Designing an antibody Fv against a DUF5753 domain-containing protein

The target, a DUF5753 domain-containing protein: MNTWATWTTQGVLAGHGGVRTVEVGVITGDLTLHTMWIDGEARLTVQYSGALDWFTVEGSPVPAADEATAREVHQRMVEAVKTGGGATAPAQG

The starting Fv: VH: QITLKESGPTLVKPTQTLTLTCTFSGFSLDDLSYQVSWIRQPPGKALEWLASINYNDLNLNNPSLKSRLTVTKDTSKNQVVLTMTNMDPVDTATYYCARAEYLDDDTNVFDVWGQGTLVTVSS VL: DIQMTQSPSSLSTSVGDRVTITCRASQGISNYLAWYQQKPGKAPKLLIYAASNLQSGVASRFSGSGSGTDFTFTISSLQPEDVATYFCQQSFSHLYTFGQGTKLEIK

In silico complex, binder last:
Amino acid sequence: MNTWATWTTQGVLAGHGGVRTVEVGVITGDLTLHTMWIDGEARLTVQYSGALDWFTVEGSPVPAADEATAREVHQRMVEAVKTGGGATAPAQG
Amino acid sequence: QITLKESGPTLVKPTQTLTLTCTFSGFSLDDLSYQVSWIRQPPGKALEWLASINYNDLNLNNPSLKSRLTVTKDTSKNQVVLTMTNMDPVDTATYYCARAEYLDDDTNVFDVWGQGTLVTVSS
Amino acid sequence: DIQMTQSPSSLSTSVGDRVTITCRASQGISNYLAWYQQKPGKAPKLLIYAASNLQSGVASRFSGSGSGTDFTFTISSLQPEDVATYFCQQSFSHLYTFGQGTKLEIK
Repeated sequence: MNTWATWTTQGVLAGHGGVRTVEVGVITGDLTLHTMWIDGEARLTVQYSGALDWFTVEGSPVPAADEATAREVHQRMVEAVKTGGGATAPAQG
Repeated sequence: QITLKESGPTLVKPTQTLTLTCTFSGFSLDDLSYQVSWIRQPPGKALEWLASINYNDLNLNNPSLKSRLTVTKDTSKNQVVLTMTNMDPVDTATYYCARAEYLDDDTNVFDVWGQGTLVTVSS
Repeated sequence: DIQMTQSPSSLSTSVGDRVTITCRASQGISNYLAWYQQKPGKAPKLLIYAASNLQSGVASRFSGSGSGTDFTFTISSLQPEDVATYFCQQSFSHLYTFGQGTKLEIK
């Protein structure tokens, strides 16, 4: 049975130092975060809010055994972006 | 303006395959923020979620219906198609398509619904 | 799966009365709970998400509270247009489930 879950948080104001991405380095400002849980891993992406391009958060994908764990990874990523300092994907909890 | 509309047959015979199309406007499934879901409601009964599809093309299906459900999409036409095999009189229901949007942090809710289409399964 | 049980199944009360409907989840769902209004022959309309947040454009007489397994939906002063069936829905899991509904009527 295919199983996936996704979460999107819009309007995340990045802290000083922003979030590190694979494709374009550090980004900051008003950001939108998206997490896809599939195949036992959480895949984290970020965009400038309202833009078309999505960037991979450094450290993504993160292992996540179940939906609840992946939701926690998403929540921790949102908080890490708000803190800033070159945030990367949180470790599995 | 965001709209969804269900179309397809209103009467099917037992064992036949039901095919319903959801045509929507005002958003795209290329946007990672949205899902389209099929939800049904037997007359006088609770809503039952059937399946979801998003940008990645993978179905997420209600396990109680297992392999009876297939959902496909055509993003260029803003359409999602539900196929449900081996219909039975207990499957008589109003079938809705609805958009799920992430409101606030990680909350998934069905914020816009189609008007629904009643499908009757009888001999 | 997560079962949602509503109480009462039906309710008849007067205009101006306070209405309270409850929803219980079979396991903890944090605050991932929504409330919908459905009028006869119409699709459901989202009223409340995340247990207590009022959807944009929804009247302030509607409110919700709770977390974990026990949730409450309240209409502070019933209006004639509030005749409908009300449903809770959990979004803790992407395998969504709905309560069986509460039919609200006016005496």

Binder residues are marked HC (heavy chain) or LC (light chain) and numbered sequentially along each chain. Unmarked residues belong to the target. Every structure and binding outcome here is computed rather than measured.

At the start, the heavy chain gathers around W4, near the target's N-terminus, and reaches strand residues including T6, W7, T8, H34 and M36. The light chain mainly faces the helical residues E67, R71 and Q75. Each trial modifies the reference, meaning the best design so far, and its mutations are kept only if it becomes the new reference.

What happens with HC S52→K + LC Y32→E, when the serine lies against W4 and the tyrosine rests on R71 and hydrogen-bonds to Q75? The pair greatly underperforms in silico, yielding no reliable pose. Lysine may crowd W4, and glutamate, despite complementing R71's charge, cannot offer it an aromatic face.

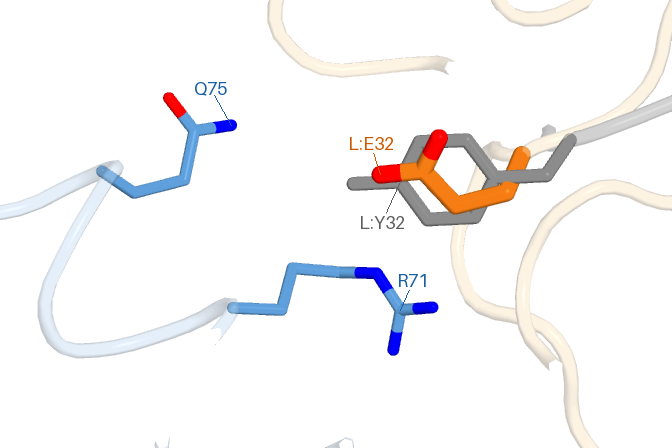
LC Y32→E beside R71 and Q75, with the old side chain gray, the new one orange and target residues blue. In every panel, a dashed line is a polar contact in that particular model; a bond that most other predictions lack is treated as absent in the text.

How does HC N54→Q + LC Y32→F fare, lengthening an amide that touches W4 and removing the hydroxyl facing Q75? It underperforms badly in silico, and its placement is uncertain. Amide length, the hydroxyl or both may matter.

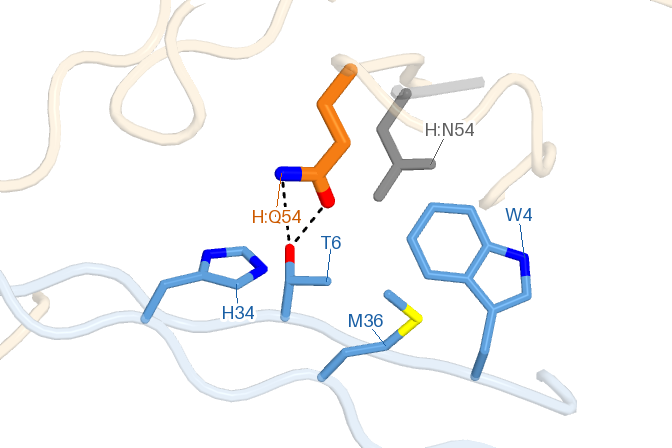
HC N54→Q with W4, T6, H34 and M36.

HC D106 touches W7, forms a salt bridge with R71 and hydrogen-bonds to Q75, so what does HC D106→N + LC Y32→F do? This variant underperforms in silico, without a dependable pose. Both mutations roughly preserve shape, which suggests that polar chemistry counts along the helix.

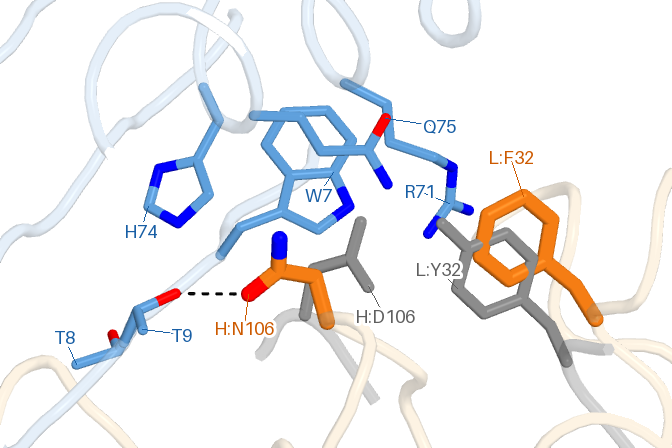
HC D106→N + LC Y32→F near W7, R71 and Q75.

What about HC S33→L + HC N59→E, where the serine only grazes T8 and Q10 and the asparagine has a backbone hydrogen bond with W4? The pair outperforms the start in silico and becomes the reference. Leucine settles against T8 and Q10, glutamate keeps the backbone bond, and HC L58 gains contact with M36. Fuller packing is a plausible cause, though neither mutation is tested alone.

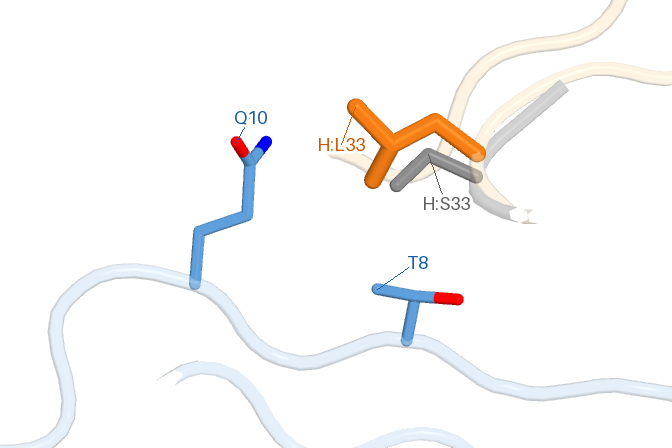
HC S33→L beside T8 and Q10.

What follows from HC E101→L + LC F92→I, given that the glutamate has no stable target contact, while the phenylalanine touches A68 and has a backbone bond with R71? The design underperforms by a wide margin in silico and cannot be placed confidently. Branched isoleucine may fit poorly where a flat ring sat, or leucine may disturb its own loop.

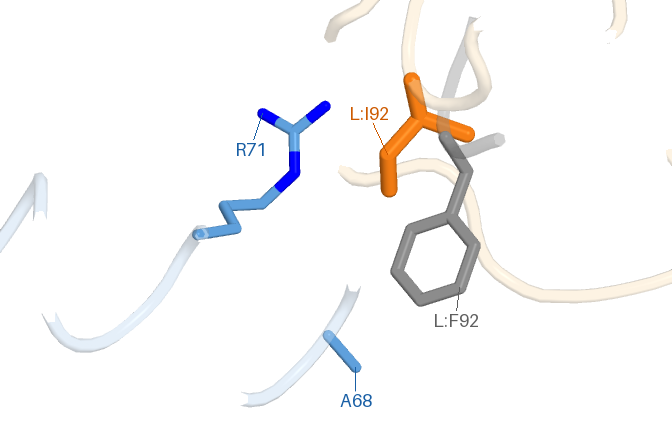
LC F92→I beside A68 and R71.

With HC L32 lying against H34 and W54, how does HC L32→P + LC F92→Y compare? It outperforms the reference in silico and replaces it. Proline retains both neighbors. Tyrosine keeps the backbone bond and trades A68 for packing and further hydrogen bonding with R71, while HC D106 gains H74 but loses its Q75 bond. A stiffer heavy-chain loop or the added hydroxyl could explain the gain.

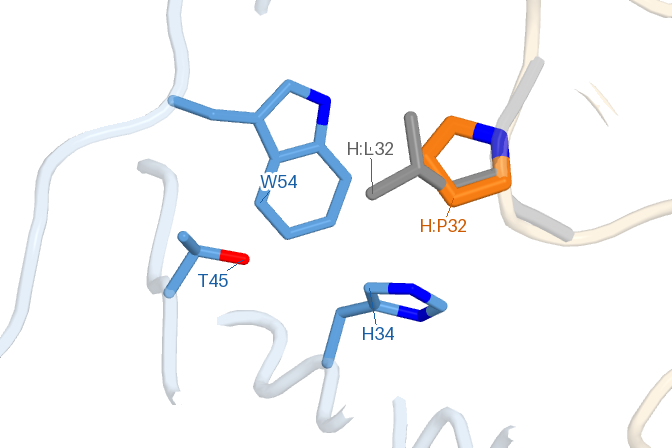
HC L32→P with H34, T45 and W54.

What comes of HC N54→H + HC E101→L, replacing an asparagine against W4 and a glutamate that now brushes Q10? In silico, it underperforms severely. Histidine reaches W4 and T6, but leucine finds no lasting contact, HC Y55 stops packing against H34, and LC Y92 loses a hydrogen bond to R71. The larger ring may displace its neighbors.

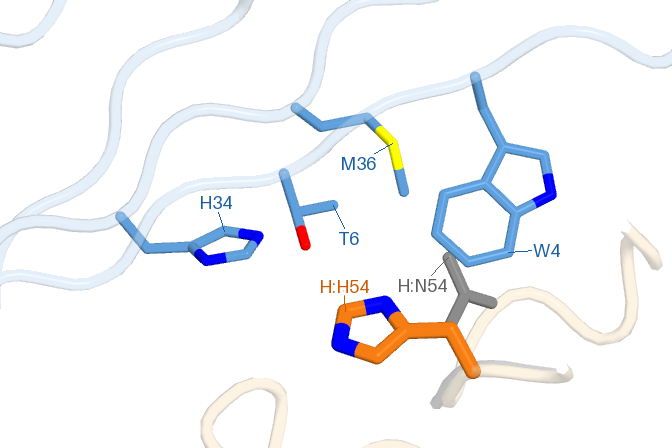
HC N54→H with W4, T6, H34 and M36.

HC D106 now sits against W7 and H74, and LC S93 skims E67 and R71, so how does HC D106→Y + LC S93→Q do? It greatly underperforms in silico. Tyrosine lies against Q75 instead, glutamine remains peripheral, HC S52 loses W4, and LC Y92 loses an R71 hydrogen bond. Added bulk may shift the interface.

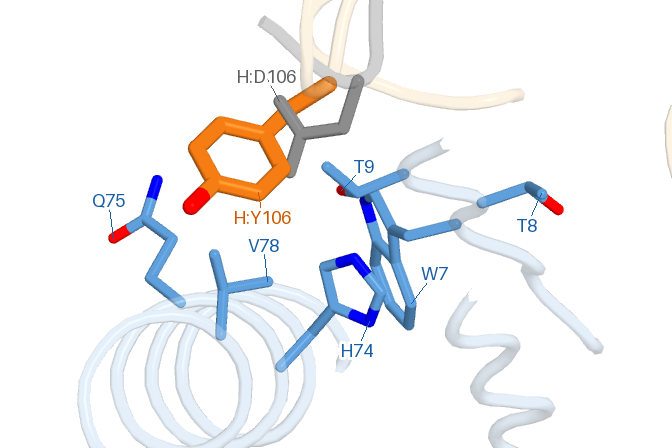
HC D106→Y near W7, H74, Q75 and V78.

What if that aspartate changes along with the tyrosine engaging R71, in HC D106→Q + LC Y92→D? The result underperforms sharply in silico, with no trustworthy pose. Moving the negative charge between chains apparently cannot make up for the original aspartate and aromatic ring.

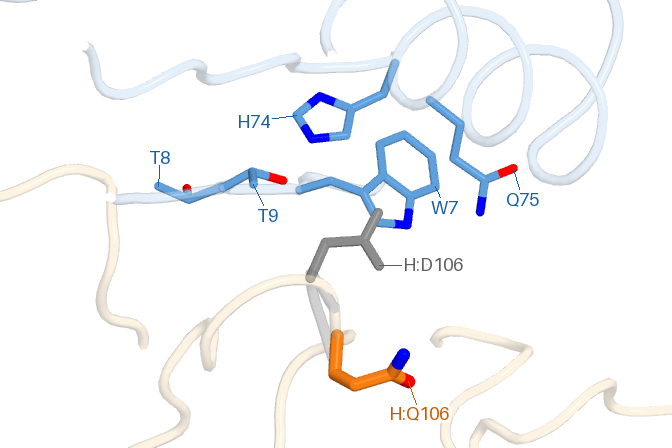
HC D106→Q, overlaid on the reference pose, near W7, H74 and Q75.

What does HC Q35→H + LC H94→S do, when the glutamine touches W4 and bonds to T6, and the old histidine contacts A5, T6, W7 and E67? It underperforms in silico. HC H35 has no steady contact, and LC S94 keeps only hydrogen bonds to E67. Contacts elsewhere with W4, H74 and R71 also disappear. Serine seems too small to span strand and helix, though either mutation could be responsible.

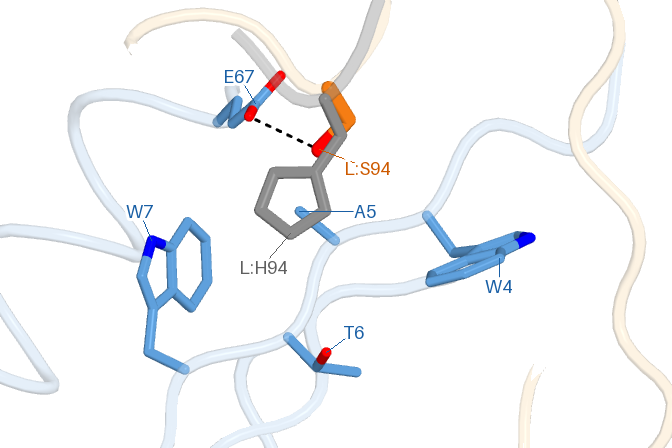
LC H94→S with W4, A5, T6, W7 and E67.

HC Y55 bonds to H34 and rests against H34 and M36, while HC L60 covers T3 and W4, so what of HC Y55→R + HC L60→F? The pair underperforms heavily in silico, leaving the pose unresolved. Charged, flexible arginine may suit this patch poorly, and phenylalanine may crowd W4.

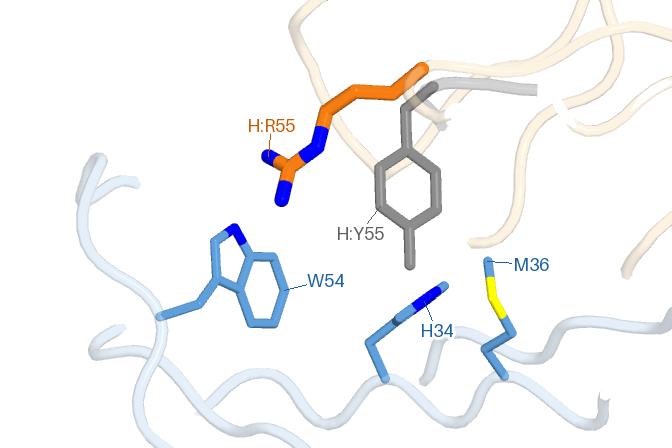
HC Y55→R, overlaid on the reference pose, with H34, M36 and W54.

How does LC S93→K + LC H94→M fare, changing the peripheral serine and the histidine bonded to T6 and E67? In silico it underperforms by far, and no convincing pose emerges. Methionine lacks histidine's hydrogen-bonding nitrogens, and lysine could be repelled by R71.

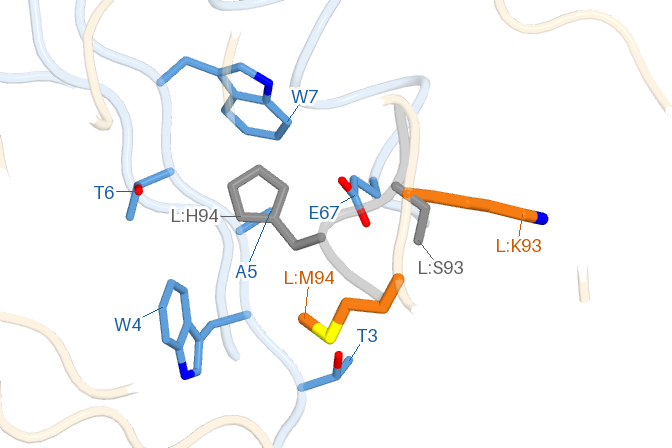
LC S93→K + LC H94→M, overlaid on the reference pose, near T6, W7 and E67.

And HC N54→Y + LC H94→L, which replaces the same histidine and the asparagine beside W4? This too greatly underperforms in silico, with no reliable placement. Leucine cannot make side-chain hydrogen bonds, and tyrosine, like glutamine and histidine, may be too large for HC position 54.

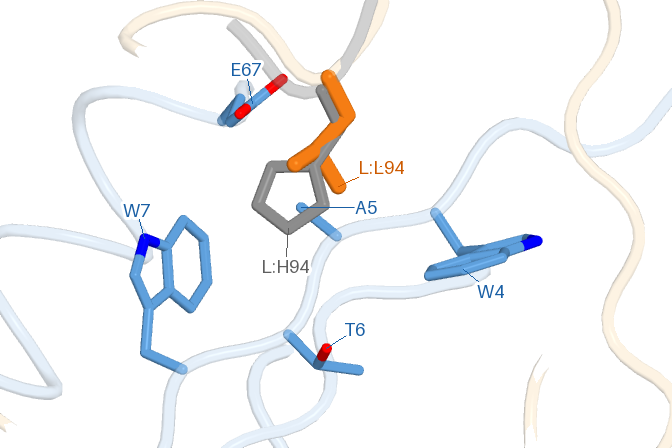
LC H94→L, overlaid on the reference pose, near T6, W7 and E67.

What results from HC E59→V + HC D106→F, where the glutamate has a backbone bond with W4 and the aspartate touches W7 and H74? The variant underperforms in silico. Valine preserves the bond, and phenylalanine reaches T9, H74, Q75 and V78, but HC S52 loses its W4 contact and HC L58 its W4 bond. As with tyrosine, a ring here may gain local packing at the expense of the fit around W4.

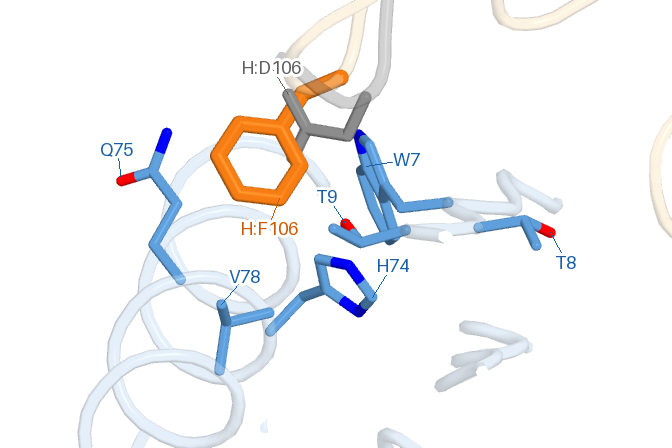
HC D106→F near T9, H74, Q75 and V78.

How does HC E101→G + LC S91→T compare, when the glutamate only brushes Q10 and the serine currently has no stable contact? It outperforms the reference in silico and is kept. Threonine makes a backbone hydrogen bond with R71, as serine did at the start, and glycine has no steady contact. However, HC D106 loses H74, and LC Y92 keeps only its backbone bond to R71. These contacts do not readily explain the gain, which might reflect loop shape.

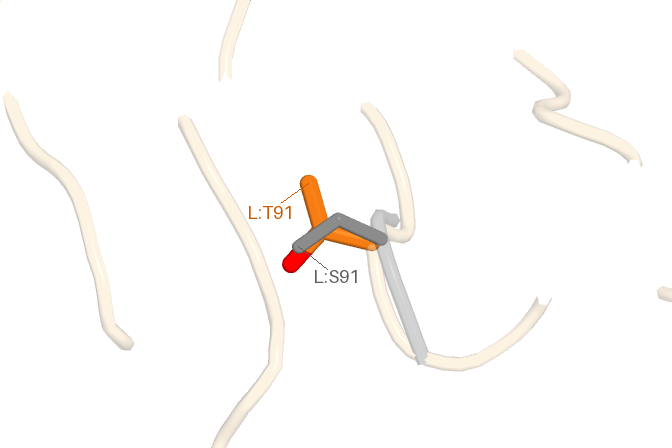
LC S91→T, with no target residue near enough to draw.

This design is the best overall and greatly outperforms the start in silico. It carries HC L32→P + HC S33→L + HC N59→E + HC E101→G + LC S91→T + LC F92→Y, and its interface is predicted with confidence.

The final Fv: VH: QITLKESGPTLVKPTQTLTLTCTFSGFSLDDPLYQVSWIRQPPGKALEWLASINYNDLELNNPSLKSRLTVTKDTSKNQVVLTMTNMDPVDTATYYCARAGYLDDDTNVFDVWGQGTLVTVSS VL: DIQMTQSPSSLSTSVGDRVTITCRASQGISNYLAWYQQKPGKAPKLLIYAASNLQSGVASRFSGSGSGTDFTFTISSLQPEDVATYFCQQTYSHLYTFGQGTKLEIK

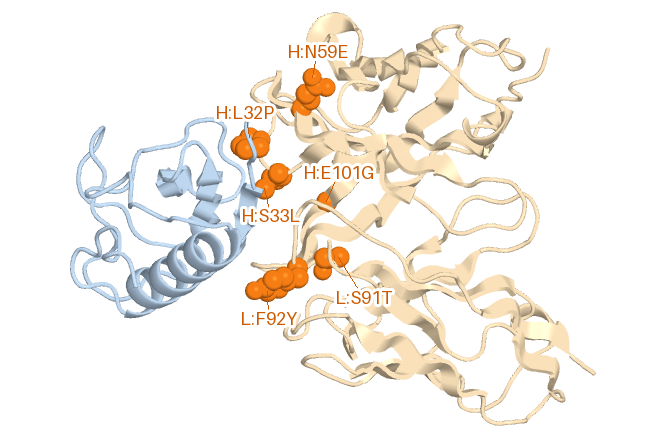
The final complex, with the target pale blue, the binder pale orange and side chains that differ from the start as orange spheres.

What, then, does this target want? Mutations come in pairs throughout, so preferences at single positions are inferences. Around W4, the predictions favor compact HC S52 and HC N54, flanked by HC Q35 and aliphatic HC L60, with backbone bonds at HC positions 58 and 59. Nearby they favor nonpolar or aromatic packing: HC P32 on H34 and W54, HC L33 on T8 and Q10, and HC Y55 on H34 and M36.

Along the helix, they favor small, acidic HC D106, which in the final model forms a salt bridge with R71 and bonds to Q75, together with tyrosines at LC positions 32 and 92 and threonine at LC position 91. LC H94 supplies a polar ring linking the strand to E67, and glycine is accepted at HC position 101.

The predictions argue against larger side chains around W4, leucine at HC position 101, replacing HC D106 or LC H94, and giving up the aromatic rings facing H34 and R71.